Nanobody edits against ribosomal protein uL29

The target is large ribosomal subunit protein uL29 from Candidatus Doudnabacteria, possibly one domain of it: MATEFYQSVELRTKTPEQLQRILSERQEKYRHLRFKVSSREVKNHRELRYMRREIARIQTTLNQKRAGAQPAADATK

The starting binder is a nanobody (VHH) of 114 residues: QVQLVESGGGLVQVGGSLRLSCVVSGSTSSINTRGWYRQAPGKRREMVADIDSKGYADYAGSVKGRFTISRDNAKKTSYLQMNNVKPEDTGVYYCRLTDFLIYWGQGTQVTVSS

Backbone model:
Amino acid sequence: MATEFYQSVELRTKTPEQLQRILSERQEKYRHLRFKVSSREVKNHRELRYMRREIARIQTTLNQKRAGAQPAADATK
Amino acid sequence: QVQLVESGGGLVQVGGSLRLSCVVSGSTSSINTRGWYRQAPGKRREMVADIDSKGYADYAGSVKGRFTISRDNAKKTSYLQMNNVKPEDTGVYYCRLTDFLIYWGQGTQVTVSS
């Protein structure tokens, strides 16, 4: 049974190292799909949009973990 | 249509070994990640292990050193070798495929008895 792309709830359970590896794999898969769509091998334009959103979600989660793991000296906690 | 079928679950004694298999049917791309998750009664489904298409494996801390994930791309199969099992390993084990979408199997019960 197919499910959705990576969602924030799962991504938040991952370490920054795991998130970086996931990000790299999804970016590589995105590049391959984009090439196939532009060469007209497939017509997966909606899927490209969804994957772009997934990649952004992964990057946002990674940035949030790095910000939380590195408390800023000027942060008003 | 992509389908995942787990096998190899069952009863195993504490300290014993069990090997789970997950076969994928249907079309998949060459860039994908195979994984195993588990869920004990009353708990969230948690990651156990995954292995990407380049062979890089990640493990939950609770199973590292005891469980090994592997994959056979020609057979479209992933494996979870469970060694030195503990009672806390009891649960339903689900295989997972991350291709373009995320796909799940139906689950196979693993019960560790003393």

The site is mostly helical and rich in charge, with target residues Glu10, Arg21, Glu25, Arg26, Glu28 and Lys29, and it takes in a loop near the target's N terminus that carries Phe5 and Tyr6. The binder meets it with all three CDRs and part of its framework. Numbering runs sequentially along each chain and follows no antibody scheme. All structures and binding effects here are predictions, with no measurement behind them. Each trial edits the reference, meaning the best design so far, which at first is the starting binder.

The first trial is Ile102Leu, in CDR3, where the isoleucine lies against target Phe5 and Tyr6. The edited binder is predicted to match the reference, and the edit is not kept. Leucine retains the aromatic contacts, touches target Glu4 and forms a backbone hydrogen bond with it, while binder Arg96 comes close to the like-charged target Lys14. Either aliphatic side chain seems to serve here.

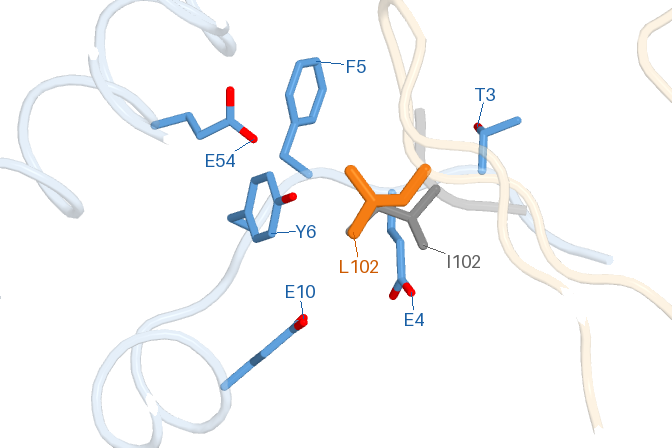
Ile102Leu near target Glu4, Phe5 and Tyr6, with the old side chain gray, the new one orange and target residues blue. Dashes in these pictures mark polar contacts in a single prediction; only those that persist from model to model count as bonds in the text.

Ile102Asn puts an amide in the same place beside target Phe5 and Tyr6. With this edit, predicted association deteriorates sharply, and the reference stands. The variant has no reliable modelled pose. A polar group probably makes a poor substitute for hydrocarbon against these rings.

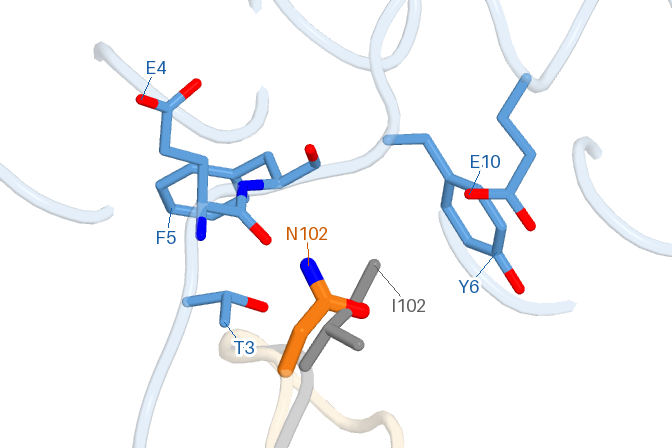
Ile102Asn laid onto the reference pose, near target Phe5 and Tyr6.

Tyr56Phe removes the hydroxyl from a CDR2 tyrosine that rests against target Arg21 and hydrogen bonds to it. Predicted binding resembles that of the reference, which stays in place. The ring still lies against Arg21 without the hydrogen bond, so that bond appears dispensable.

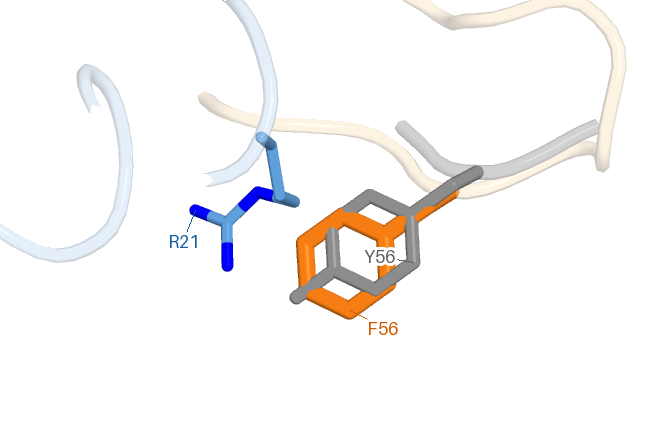
Tyr56Phe beside target Arg21.

Arg96Phe replaces the CDR3 arginine that forms a salt bridge with target Glu10. The variant is expected to associate far less readily than the reference and is dropped. Its placement on the target is uncertain. Phenylalanine cannot pair with a carboxylate, so losing the positive charge is a likely cause, though the ring's shape could also matter.

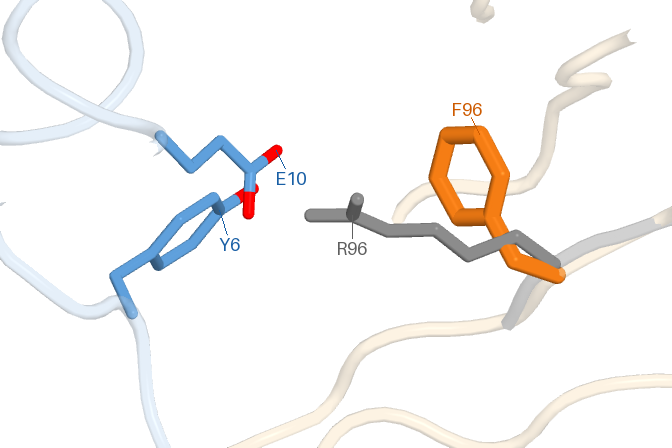
Arg96Phe laid onto the reference pose, near target Tyr6 and Glu10.

Ile102Tyr offers an aromatic ring where isoleucine meets target Phe5 and Tyr6. Relative to the reference, it is predicted to strongly disfavor complex formation, and it is set aside. No dependable pose emerges. Taken with leucine and asparagine, this suggests that the spot suits a medium aliphatic side chain, and that tyrosine is too bulky or too polar.

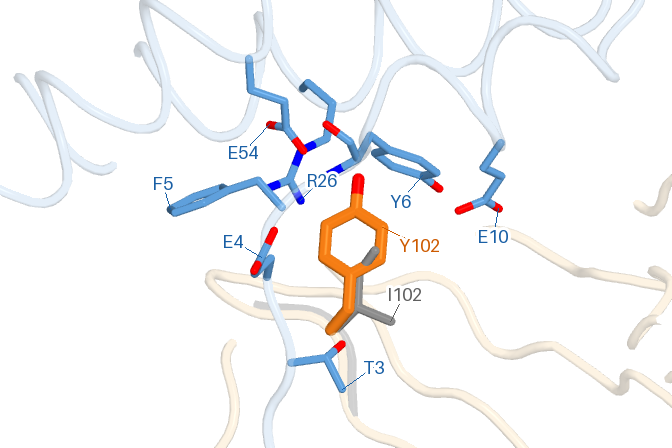
Ile102Tyr laid onto the reference pose, near target Phe5, Tyr6 and Glu10.

Asn32Leu changes a CDR1 residue that only grazes target Glu25. The computed result for binding is a loss relative to the reference, so asparagine stays. The variant cannot be placed with confidence, and so slight an original contact does not explain the loss. Asparagine may help shape the loop.

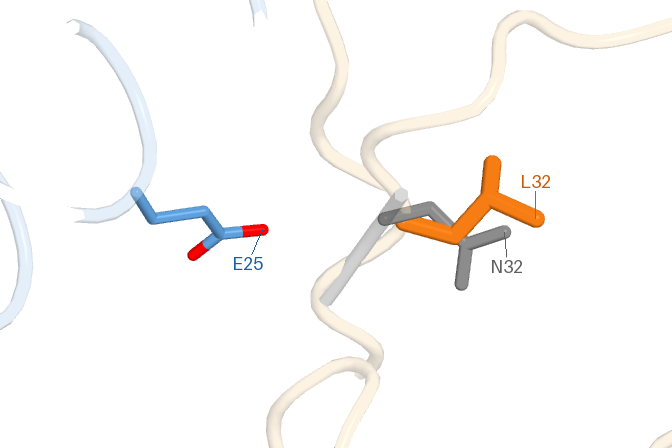
Asn32Leu laid onto the reference pose, near target Glu25.

Asp58Leu takes away the CDR2 aspartate that forms a salt bridge with target Arg21. This binder is predicted to perform about as well as the reference and is not adopted. Leucine lies against target Glu17, Gln18 and Arg21. Binder Asp50 now pairs with Arg21, binder Asp52 touches it and binder Met47 meets Gln18, while binder Tyr37 loses its hydrogen bond to target Glu10. The rearrangement plausibly makes up for the missing bridge.

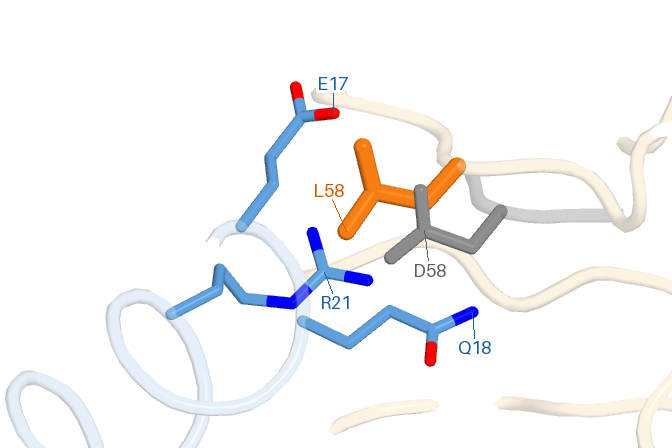
Asp58Leu beside target Glu17, Gln18 and Arg21.

Asn32Tyr brings a large ring to the CDR1 position that brushes target Glu25. With it, modelled association falls off steeply, and the edit is discarded. There is no trustworthy pose from which to read contacts. Both replacements tried here are larger and more hydrophobic than asparagine, which hints at a need for a small polar residue.

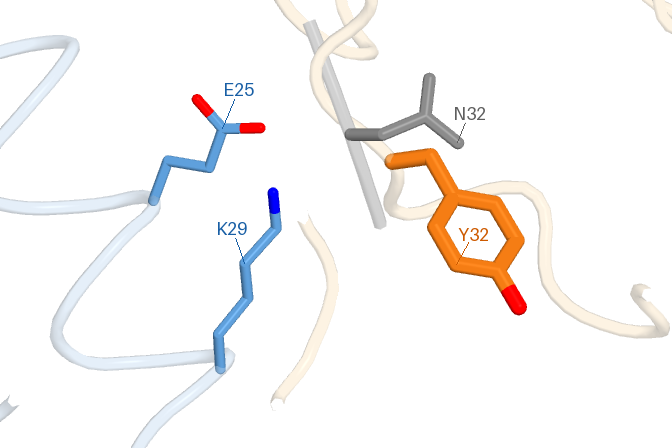
Asn32Tyr near target Glu25 and Lys29.

Asp99Pro alters a CDR3 residue that forms a salt bridge with target Lys29 and hydrogen bonds through its backbone to target Arg26. Predicted binding trails the reference by a wide margin, and aspartate is retained. The pose is unresolved. Proline removes the charge and also restricts the backbone, and this trial cannot separate the two effects.

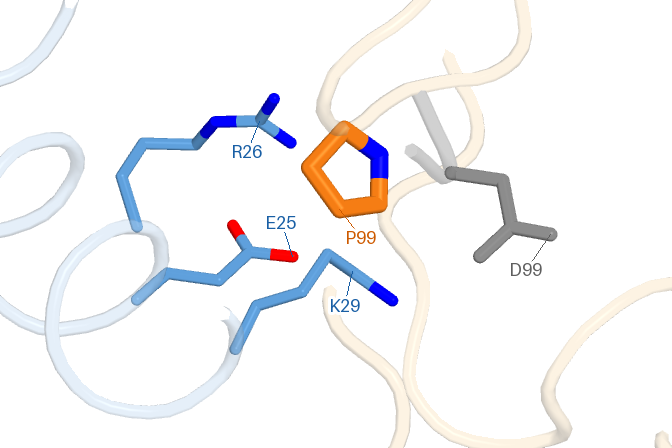
Asp99Pro laid onto the reference pose, near target Arg26 and Lys29.

Arg96Ala cuts the partner of target Glu10 back to a methyl group. The variant is expected to bind much less readily, leaving the reference unchanged. Again the complex has no reliable geometry. Since a small and a large neutral residue both fare badly, the lost salt bridge is the simplest explanation.

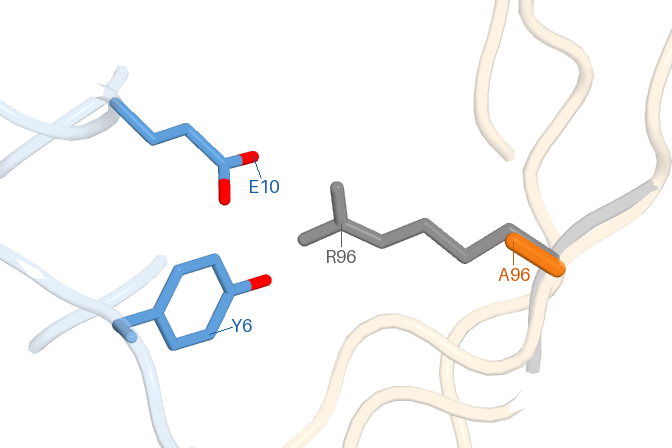
Arg96Ala laid onto the reference pose, near target Tyr6 and Glu10.

Tyr56His puts a smaller, more polar ring in place of the tyrosine that touches and hydrogen bonds to target Arg21. It is predicted to leave complex formation essentially unaffected and is not carried forward. Like phenylalanine, histidine keeps the contact without the hydrogen bond. A flat ring beside the arginine seems sufficient, although no residue without a ring is tried.

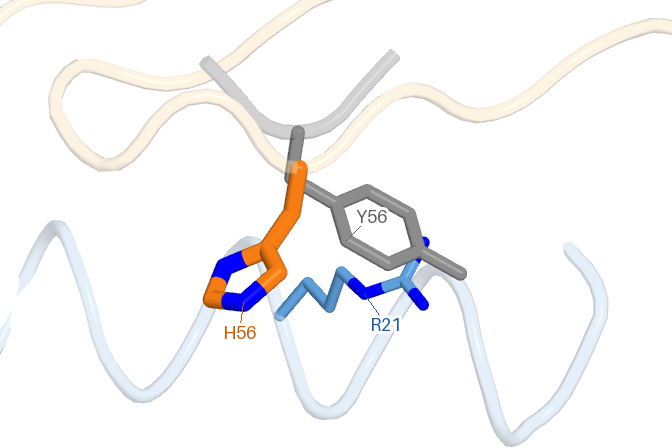
Tyr56His beside target Arg21.

Asp99Val is another edit to the residue that links to target Lys29 by its charge and to Arg26 by its backbone. The computed result is a large loss of binding, and the reference is kept. No convincing pose is found. Valine has the backbone NH that proline lacks, so the shared loss of the carboxylate is the likelier cause in both cases.

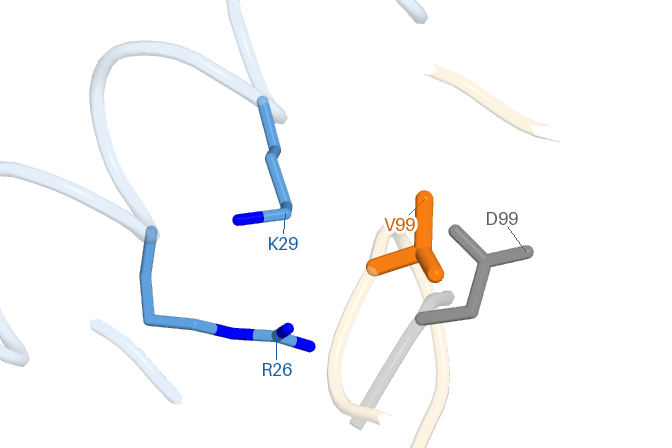
Asp99Val near target Arg26 and Lys29.

Thr98Leu enlarges a CDR3 residue that sits against target Tyr6. The edited binder is predicted to underperform the reference and is left behind. Its position on the target is in doubt. Leucine is longer than threonine and branches further from the backbone, so it may not fit the available space.

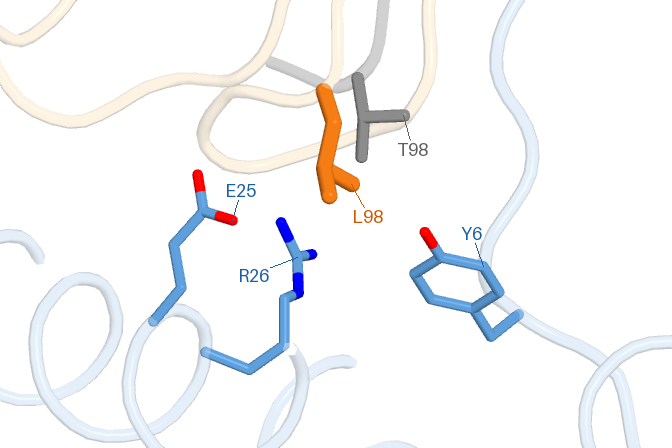
Thr98Leu near target Tyr6, Glu25 and Arg26.

Phe100Leu shrinks a CDR3 side chain that touches target Phe5, Leu33, Glu47 and Met51, at a position whose backbone hydrogen bonds to target Arg26. Predicted association improves, and this variant becomes the reference. Leucine keeps the backbone bond and the contacts with Glu47 and Met51 but gives up Phe5 and Leu33, and binder Asp52 ends up near the like-charged target Glu25. These contacts do not explain the gain, though a smaller side chain may let the loop settle more easily.

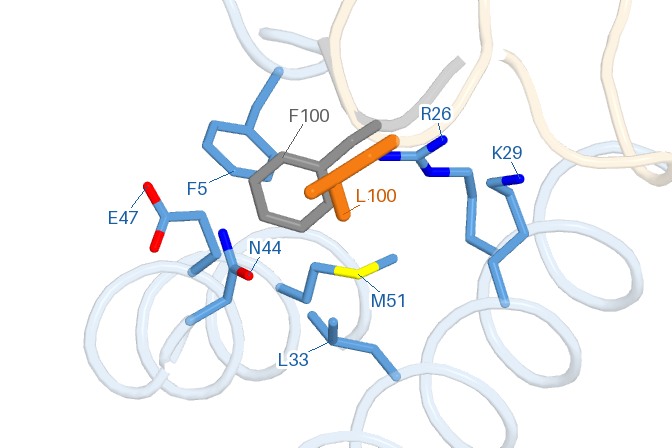
Phe100Leu among target Phe5, Arg26, Leu33, Glu47 and Met51.

Thr98Val, made on the binder carrying Leu100, swaps a hydroxyl for a methyl group next to target Tyr6. Its predicted binding surpasses that of the reference, and the edit is carried forward. Valine keeps the Tyr6 contact. It has nearly the shape of threonine and presents only hydrocarbon to the ring. Together with the leucine result, obtained before Leu100 was present, this suggests a preference for a compact, beta-branched nonpolar residue.

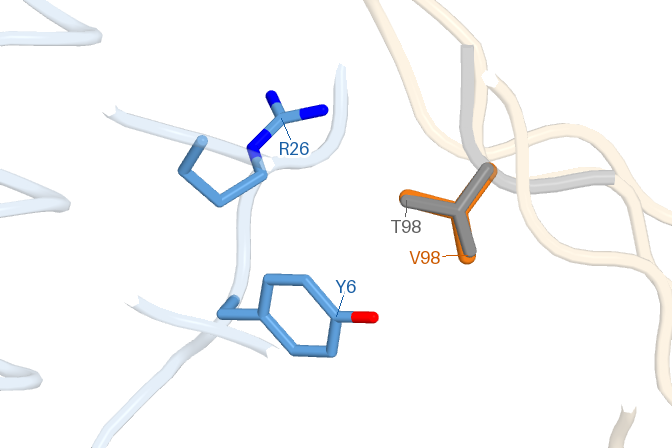
Thr98Val beside target Tyr6 and Arg26.

Ile31Pro edits CDR1, where the reference's isoleucine lies across target Glu25, Glu28, Lys29 and His32 and makes a backbone hydrogen bond to Lys29. The variant is expected to associate more readily and becomes the reference, keeping Leu100 and Val98. Proline lets go of His32 but retains the rest. New backbone hydrogen bonds run from binder Ser29 to target Lys29 and from binder Thr33 to target Glu25, and binder Val98 reaches target Arg26. Proline may hold the loop in a shape that fits the helix.

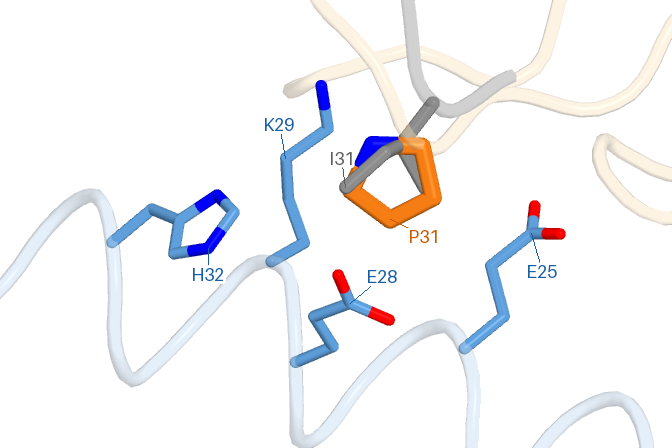
Ile31Pro beside target Glu25, Glu28, Lys29 and His32.

Pro31Arg places a long, positive side chain where proline rests on target Glu25, Glu28 and Lys29. It is predicted to disfavor complex formation heavily, so proline remains. Arginine forms a salt bridge with Glu28 and keeps the backbone bond to Lys29, but the backbone bonds from binder Ser29 and Thr33 disappear. Binder Arg96 also nears target Lys14, while binder Leu101 gains contact with target Thr3 and binder Asp52 leaves Glu25. The new charge pair apparently cannot make up for a less well seated loop.

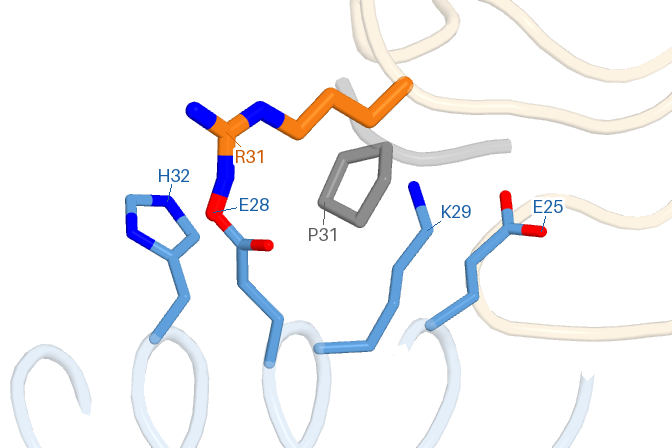
Pro31Arg beside target Glu25, Glu28, Lys29 and His32.

Pro31Asp brings a short, negative side chain to the same patch of target Glu25, Glu28 and Lys29. The computed outcome is a large loss in binding relative to the reference, and the edit is rejected. Aspartate keeps the backbone bond to Lys29 but sits close to both glutamates. The backbone bonds from binder Ser29 and Thr33 vanish again, and binder Val98 leaves target Arg26, although binder Leu100 touches target Leu33. Repulsion probably contributes, but since both charges fare badly, loop shape and nonpolar contact look like the common factors.

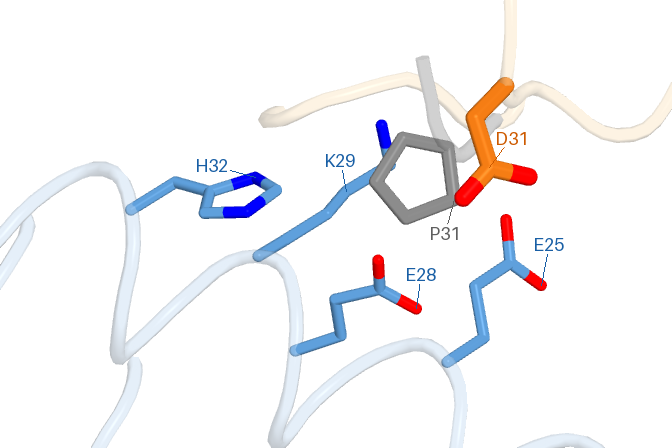
Pro31Asp beside target Glu25, Glu28, Lys29 and His32.

The best design overall is Ile31Pro/Thr98Val/Phe100Leu, which is predicted to bind far better than the starting binder and has a confidently modelled interface. Its sequence is: QVQLVESGGGLVQVGGSLRLSCVVSGSTSSPNTRGWYRQAPGKRREMVADIDSKGYADYAGSVKGRFTISRDNAKKTSYLQMNNVKPEDTGVYYCRLVDLLIYWGQGTQVTVSS

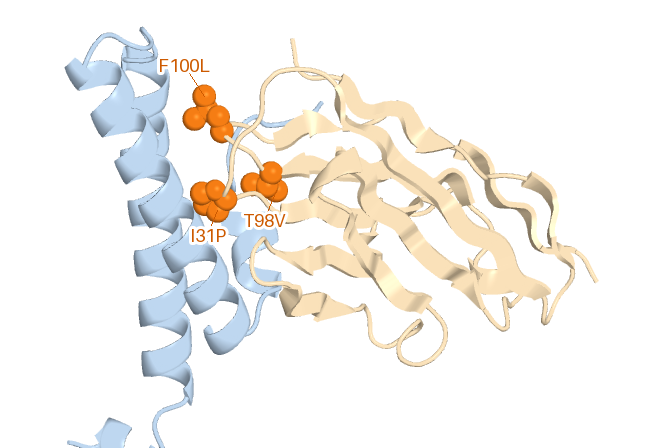
The final complex, with the target pale blue, the binder pale orange and the side chains that differ from the start as orange spheres.

The predictions favor a binder whose CDR3 combines specific charge pairs with modestly sized nonpolar side chains. Binder Arg96 pairs with target Glu10 and binder Asp99 with target Lys29, and every neutral replacement tried at either position is costly. Around target Phe5 and Tyr6, the favored residues are valine at binder position 98 and isoleucine or leucine at 102. Leucine is preferred to phenylalanine at 100, where the contact that persists in the final model is the backbone bond to target Arg26.

In CDR1, the predictions favor proline at 31, with Ser29 and Thr33 hydrogen bonding to target Lys29 and Glu25, and asparagine left at 32. CDR2 is more forgiving around target Arg21, accepting tyrosine, phenylalanine or histidine at 56 and aspartate or leucine at 58. The changes to avoid, on these predictions, are a charge of either sign at 31, a larger hydrophobic residue at 32, leucine at 98, a polar or bulky aromatic residue at 102, and removal of the charge at 96 or 99.